# Side-chain edits in a minibinder against SepF

The target is cell division protein SepF from Erysipelotrichales.

Target sequence: MADMNDVKNRLKTMLAVNEEKPHVEAEKDGHVVCVFRLDSFDDVEAVGEALKKNFLVLLDITACDEECARRIRDFMKGVAYPMQVWIQEMSENILVYLPDGYQIQEFQN

Starting binder sequence: MTREERAEALAEELIRRIESGEIEIEDEDGEGDFAYLRGLFEATRAFVEELAEDADEDEKDELAALLFGFVADYFAERGEPGAEFFR

Here is the predicted structure of the unmutated complex.
Amino acid sequence: MADMNDVKNRLKTMLAVNEEKPHVEAEKDGHVVCVFRLDSFDDVEAVGEALKKNFLVLLDITACDEECARRIRDFMKGVAYPMQVWIQEMSENILVYLPDGYQIQEFQN
Amino acid sequence: MTREERAEALAEELIRRIESGEIEIEDEDGEGDFAYLRGLFEATRAFVEELAEDADEDEKDELAALLFGFVADYFAERGEPGAEFFR
């Protein structure tokens, strides 16, 4: 049986992650950028596979209706923690998923 | 009730219901890692809708995402179906 105190501690860690951006932890093979343009939730599996390979992912869900886009965003937010992936929202429907070893900088024109 | 206290209570109850068999995880196309995680995600969303009905839609979505990730990681450590998705 799982220890409920352990569950509580892990949940606290998940809640804190959104306030602290992970920086470089270890070397990763980060030379591949995958771009996904989805129109259905069923296509999310391929995104997960790319992240398992430590590829940076740019996700474009502008072709999804609002309900589908919301499901995709929520699913990906939920799996980001166990996959050690950072999420940067460029807009509501354009997201960057950064595996360990990547950093993102945003510049104004 | 704080956001953290609410999330802790819901995570404990969700895990209890899954471990007892009260909530069954369906993976319609077999036992692939993704199919299980998709089923777990849907079950988590249904759970949040049932037990956090007074939250607005954005709160429900955020809570479901947090609980799903935590519960999925919890079961992955125990070698349950779907564990390989995180490896």
């Amino acid at each position: 049986m799982a220890d409920m105190n352990d569950v509580k501690n892990r949940l606290k860690t998940m809640l804190a992650v959104n306030e602290e951006k992970p920086h470089v932890e270890a070397e990763k093979d980060g030379h591949v950028v995958c771009v996904f343009r989805l129109d259905s939730f069923d296509d999310v599996e391929a995104v997960g596979e790319a992240l398992k390979k430590n590829f940076l992912v740019l996700l474009d869900i502008t072709a999804c209706d609002e309900e589908c886009a919301r499901r995709i965003r929520d699913f990906m937010k939920g799996v980001a923690y166990p996959m050690q992936v950072w999420i940067q929202e460029m807009s509501e429907n354009i997201l960057v998923y950064l595996p360990d070893g990547y950093q993102i900088q945003e510049f104004q024109n | 009730m704080t956001r953290e206290e609410r999330a802790e209570a819901l995570a404990e109850e969700l895990i209890r219901r899954i471990e007892s068999g009260e909530i069954e995880i369906e993976d319609e196309d077999g036992e692939g890692d993704f199919a299980y995680l998709r089923g777990l995600f849907e079950a988590t969303r249904a759970f949040v809708e049932e037990l956090a009905e007074d939250a607005d839609e954005d709160e429900k979505d955020e809570l479901a995402a947090l609980l799903f990730g935590f519960v999925a990681d919890y079961f992955a450590e125990r070698g349950e179906p779907g564990a390989e998705f995180f490896r």

All structures and binding outcomes described here are computed predictions; none was measured in an experiment.

The first mutant carries Asp61Ser, in the binder's third helix. Asp61 forms a salt bridge with target Arg70 but also lies near the negative target Asp74. The mutant scores far above the starting design and becomes the incumbent, the design on which further edits are made. Ser61 still rests against Arg70 and now hydrogen-bonds to Asp74, while binder Arg45 gains a salt bridge to target Glu67. Replacing repulsion with a hydrogen bond probably outweighs the lost ion pair.

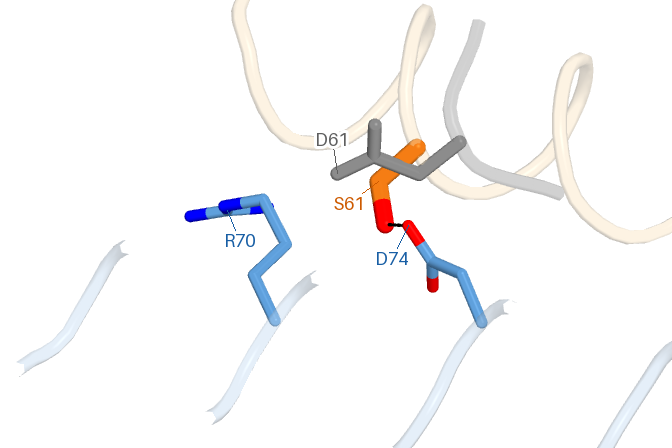
Asp61Ser beside target Arg70 and Asp74, with the old side chain gray, the new one orange and target residues blue. Each close-up shows one of several predicted models, with close polar atoms joined by dashes; the text counts only contacts that most of the models share.

Ala64Ile enlarges a third-helix residue that has no stable contact with SepF. Predicted affinity is essentially unchanged, and the edit is dropped. Ile64 only grazes target Asp74, apparently adding little useful surface.

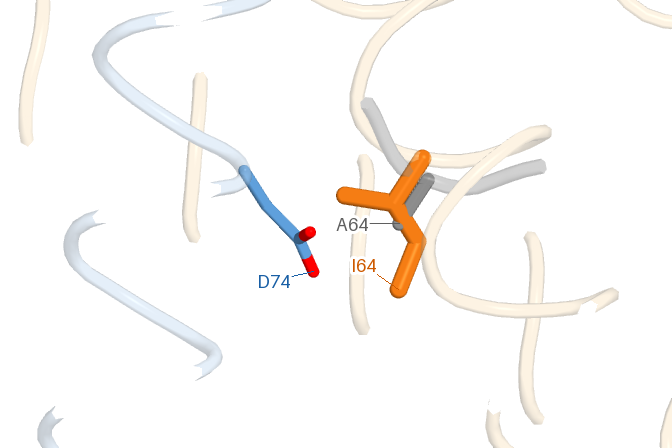
Ala64Ile near target Asp74.

Phe41Asn and Ser61Gln come together. Binder Phe41, in the second helix, lies against target Phe41, Arg71, Asp74 and Phe75, and Ser61 meets target Arg70 and Asp74. This mutant is predicted to bind far worse. No reliable bound arrangement emerges, so the loss cannot be traced to particular contacts or divided between the edits.

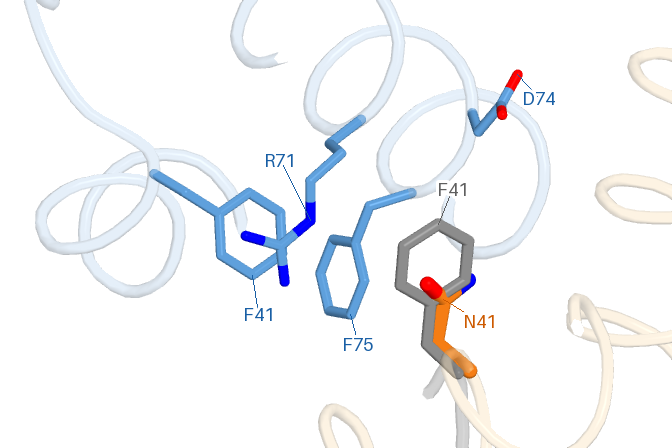
Phe41Asn with target Phe41, Arg71, Asp74 and Phe75.

Glu84Gln and Phe86Leu alter the binder's C-terminal loop, where Glu84 makes a backbone hydrogen bond to target Lys52 and Phe86 covers target Val79, Pro82 and Met83. The mutant scores about level with the incumbent, which stays. The binder shifts and its Phe85 takes over the bond to Lys52. Leu86 keeps the ring's partners, suggesting that an aliphatic side chain can serve here.

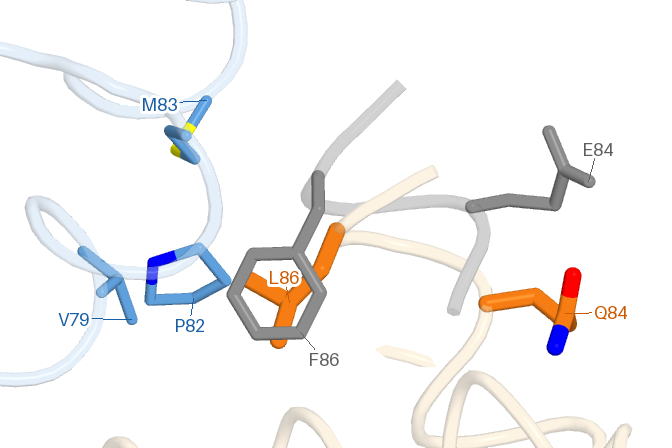
Phe86Leu and Glu84Gln with target Val79, Pro82 and Met83.

Phe41Trp enlarges the binder ring that meets target Phe41, Arg71, Asp74 and Phe75. Predicted affinity is far lower. Tryptophan keeps these partners except Arg71, and binder Ser61 stops packing against target Arg70. The bulkier indole may disturb the fit of the surrounding helices.

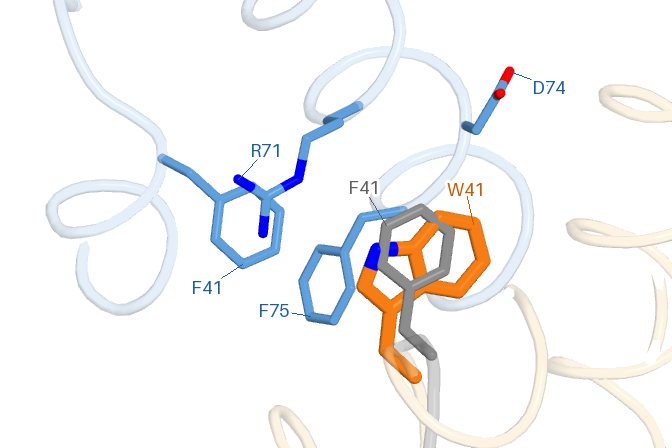
Phe41Trp among target Phe41, Arg71, Asp74 and Phe75.

Phe41Ser puts a small polar group against the same target residues. The edit is expected to hurt. Serine only brushes target Phe75, and binder Arg45 loses its bridge to target Glu67. The likely cost is the nonpolar surface that the ring no longer buries.

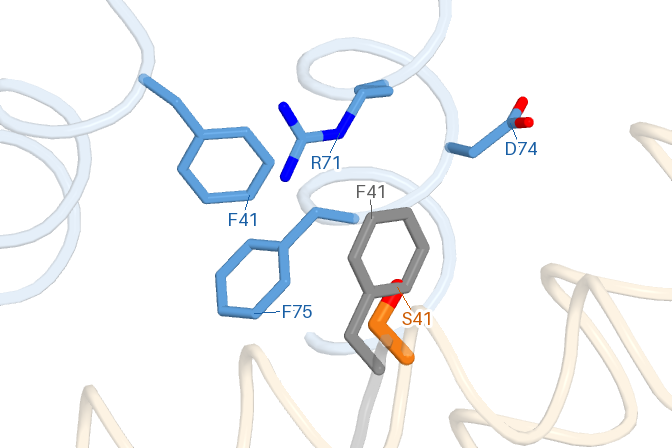
Phe41Ser with target Phe41, Arg71, Asp74 and Phe75.

Arg78His changes a third-helix residue with no lasting target partner. It is expected to make little difference and is not kept. Histidine finds no partner either. Binder Glu77 loses both a salt bridge to target Arg10 and an unfavorable approach to target Asp6, changes that may cancel.

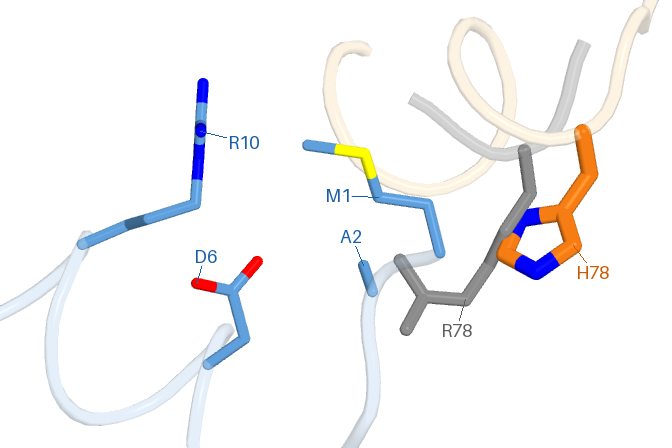
Arg78His with target Met1, Ala2, Asp6 and Arg10.

Phe41Tyr adds a hydroxyl to the binder ring lying among target Phe41, Arg71, Asp74 and Phe75. The mutant scores far below the incumbent. Tyrosine retains only Asp74 and Phe75, and binder Arg45 again parts from target Glu67. A buried hydroxyl needs room and a hydrogen-bond partner, which this site may not supply.

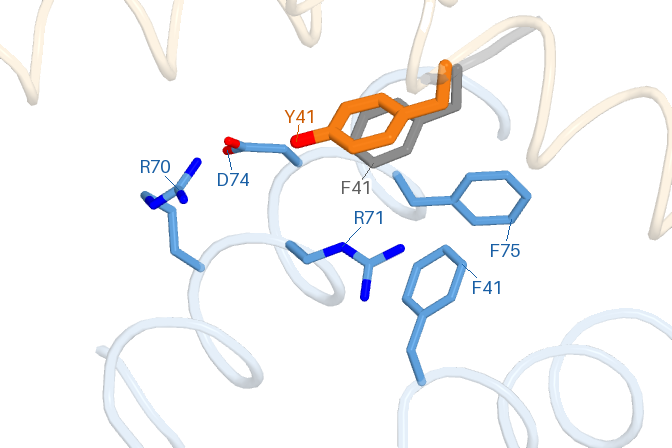
Phe41Tyr with target Phe41, Arg70, Arg71, Asp74 and Phe75.

Phe34Ala removes a second-helix ring that spans target Phe41, Asp42, Val44, Glu45 and Phe75. Predicted affinity is lower. Alanine reaches only Glu45, and new salt bridges elsewhere apparently fail to repay the lost hydrophobic packing.

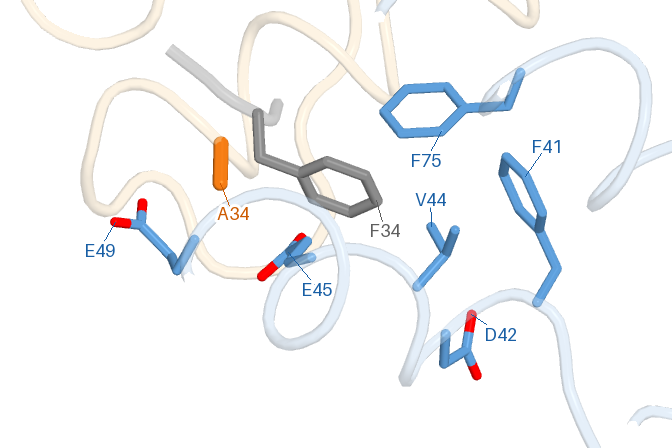
Phe34Ala with target Phe41, Asp42, Val44, Glu45, Glu49 and Phe75.

Leu37Phe introduces a ring where a second-helix leucine touches target Phe75. This mutant is predicted to bind far worse. Phe37 still meets Phe75, but binder Phe34, Asp73 and Glu84 lose contact with target Asp42, Pro82 and Lys52, respectively. The extra bulk probably crowds a space that is already filled.

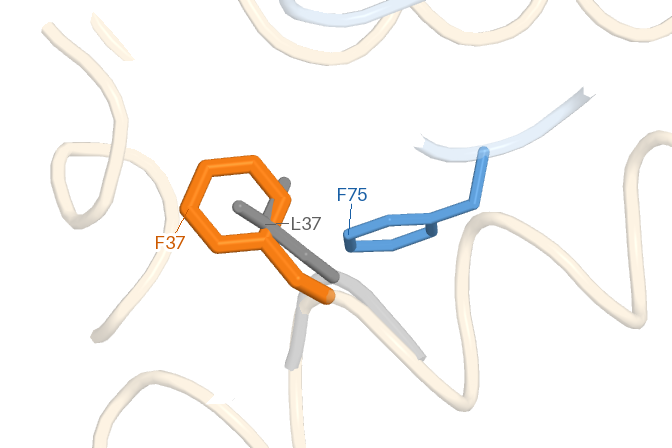
Leu37Phe against target Phe75.

Glu12Ala, in the first helix, is paired with Gly32Ser, in a loop. Glu12 rests on target Met4, whereas Gly32 has no steady partner. The mutant scores above the incumbent and replaces it, so both edits are carried forward with Ser61. Neither new residue holds a target contact, and first-helix contacts with target Lys8, Leu11 and Leu15 disappear, so the contacts do not explain the gain. Alanine might stabilize the helix or serine restrain the loop, but neither edit is tested alone.

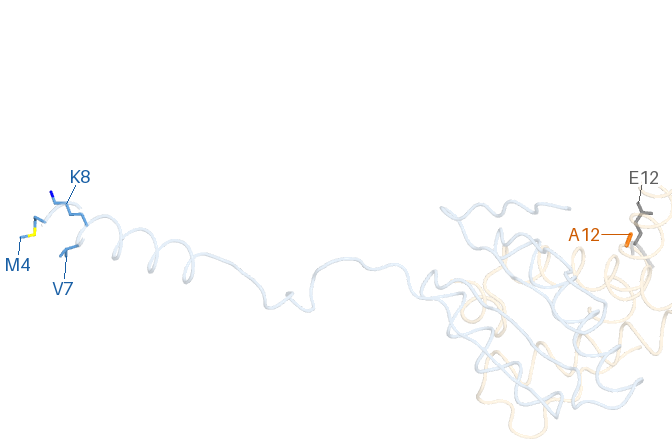
Glu12Ala with target Met4, Val7 and Lys8.

Phe85Gln and Phe86Glu make the terminal loop more polar. Phe85 touches target Gly48 and Phe75, and Phe86 touches target Val79, Pro82 and Met83. Together the edits are expected to hurt. The binder shifts and neither new residue settles on the target, presumably because polar groups favor water over this nonpolar patch.

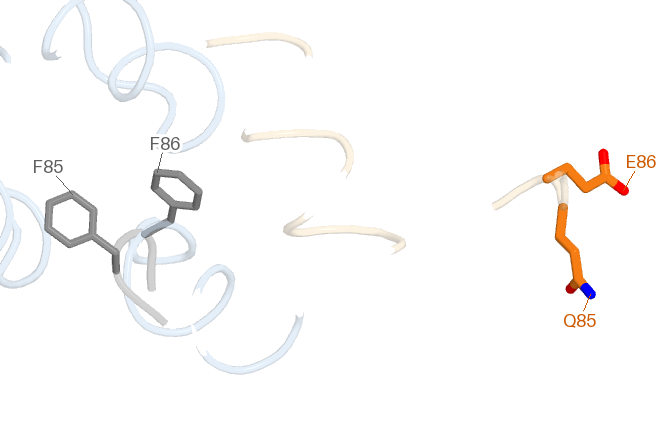
Phe85Gln and Phe86Glu, with the old binder overlaid on the new pose and no target residue near enough to draw.

Phe68Arg accompanies Phe86Trp. Phe68, in the third helix, lies over target Phe75, Gly78 and Val79, and Phe86 over target Val79, Pro82 and Met83. Predicted affinity is far lower, and the complex cannot be modelled with confidence. Burying a charge at position 68 is a plausible cause, though the larger ring at 86 may contribute.

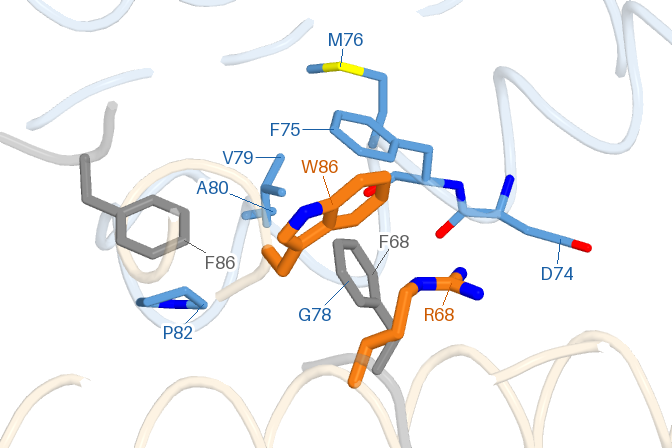
Phe68Arg and Phe86Trp, with the mutant overlaid on the earlier design's pose near target Phe75, Gly78, Val79 and Pro82.

Arg38Lys and Asp73Leu edit the second and third helices. Arg38 lies against target Phe41 and pairs with target Asp42, while Asp73 touches target Pro82. The mutant scores below the incumbent. Both replacements keep those interactions, leaving the decline unexplained by the contacts.

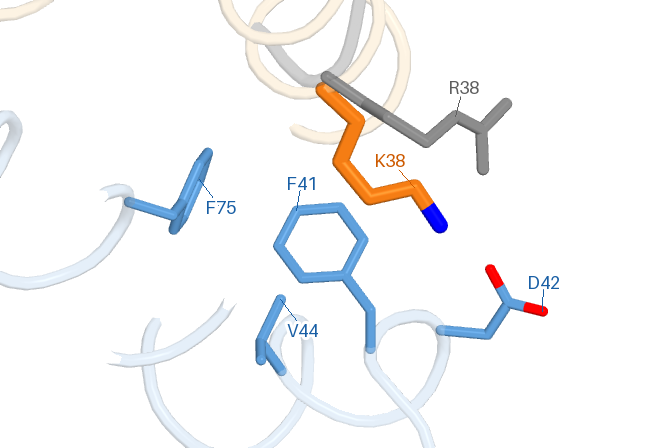
Arg38Lys with target Phe41, Asp42, Val44 and Phe75.

Phe34Asp substitutes a carboxylate for the ring covering target Phe41, Asp42, Val44, Glu45 and Phe75. The edit is expected to hurt greatly. Asp34 packs only against Glu45 and approaches target Glu49, while binder Arg38 loses its bridge to Asp42. Charge repulsion on top of lost packing would explain a larger penalty than alanine incurs.

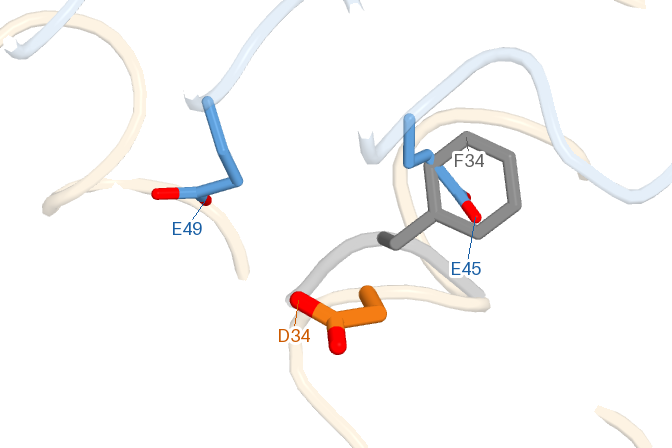
Phe34Asp near target Glu45 and Glu49, with the old binder overlaid on the new pose.

Arg38Val and Phe68Ile bring in β-branched side chains. Arg38 contacts target Phe41 and Asp42, and Phe68 contacts target Phe75, Gly78 and Val79. This mutant is predicted to bind far worse. In the shifted complex, Val38 still touches target Phe41 but cannot form the salt bridge, and Ile68 only skims target Asp74 and Gly78. Either loss could matter, as could the lower helix propensity of valine.

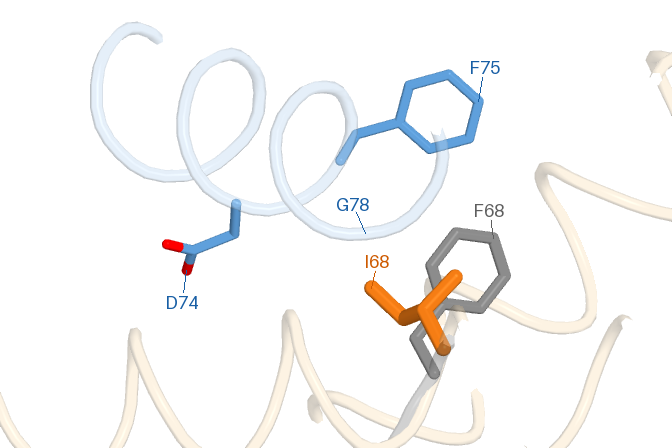
Phe68Ile near target Asp74, Phe75 and Gly78, with the old binder overlaid on the new pose.

Phe41Asn now appears alone, replacing the binder ring that touches target Phe41, Arg71, Asp74 and Phe75. It scores far below the incumbent. Asparagine keeps only Phe75, so the edit is costly even without Ser61Gln. With serine, tyrosine and tryptophan also disfavored, the site seems to select for both the size and the nonpolar character of phenylalanine.

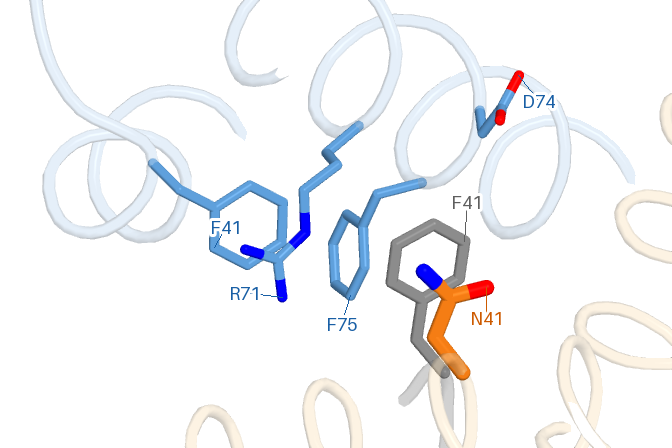
The single edit Phe41Asn with target Phe41, Arg71, Asp74 and Phe75.

Ala65Ser and Phe86Tyr each add a hydroxyl. Ala65, in the third helix, sits against target Asp74 and Lys77, and Phe86 against target Val79, Pro82 and Met83. Predicted affinity is lower. The contacts are unchanged and offer no explanation, although partly burying either hydroxyl could carry a desolvation cost.

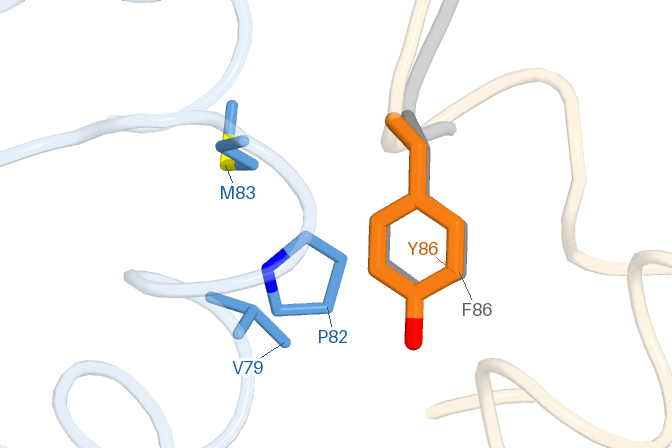
Phe86Tyr near target Val79, Pro82 and Met83, with the old binder overlaid on the new pose.

Phe68Met puts a flexible chain in place of the ring over target Phe75, Gly78 and Val79. The mutant is predicted to bind worse. Methionine loses Val79, binder Phe34 loses target Phe41 and Asp42, and binder Arg38 loses its salt bridge. A flat ring probably fills the shallow space above Gly78 better.

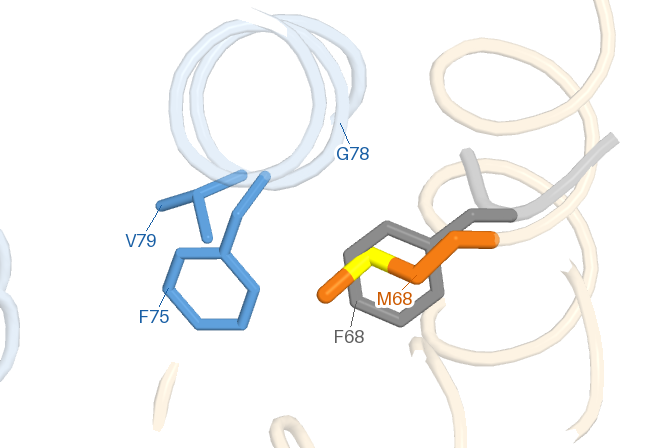
Phe68Met near target Phe75, Gly78 and Val79, with the old binder overlaid on the new pose.

The best design carries Glu12Ala, Gly32Ser and Asp61Ser. It scores far above the start, and its interface is predicted with confidence.

Final binder sequence: MTREERAEALAAELIRRIESGEIEIEDEDGESDFAYLRGLFEATRAFVEELAEDADEDEKSELAALLFGFVADYFAERGEPGAEFFR

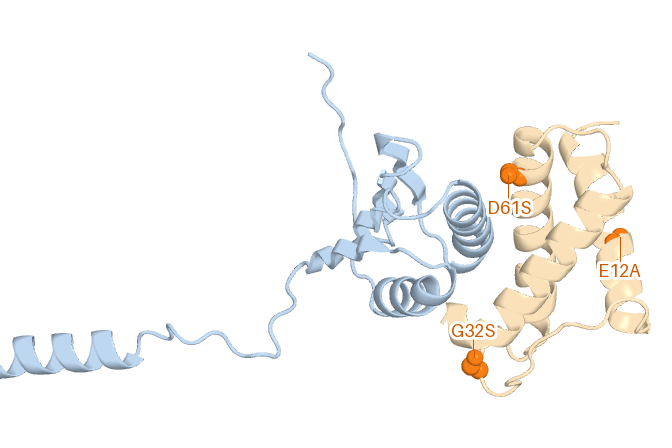
The final complex, with SepF pale blue, the binder pale orange and the side chains that differ from the start as orange spheres.

The predictions favor a binder that surrounds target Phe75 with closely fitted nonpolar side chains: phenylalanine at binder positions 34, 41 and 68, and leucine at 37. Hydrophobic residues at 85 and 86 extend this surface toward target Gly48, Val79, Pro82 and Met83, and leucine appears tolerable at 86. At the polar rim, the predictions favor a small, neutral hydrogen-bond donor at 61, facing target Arg70 and Asp74. The best design also keeps alanine at 65 and arginine at 38, the latter paired with target Asp42.

They disfavor acidic side chains at binder positions 34 and 61, close to the target's own carboxylates, as well as extra bulk at 37 or 41 and small or polar replacements for the central rings. At position 41, even another aromatic residue is expected to weaken binding sharply.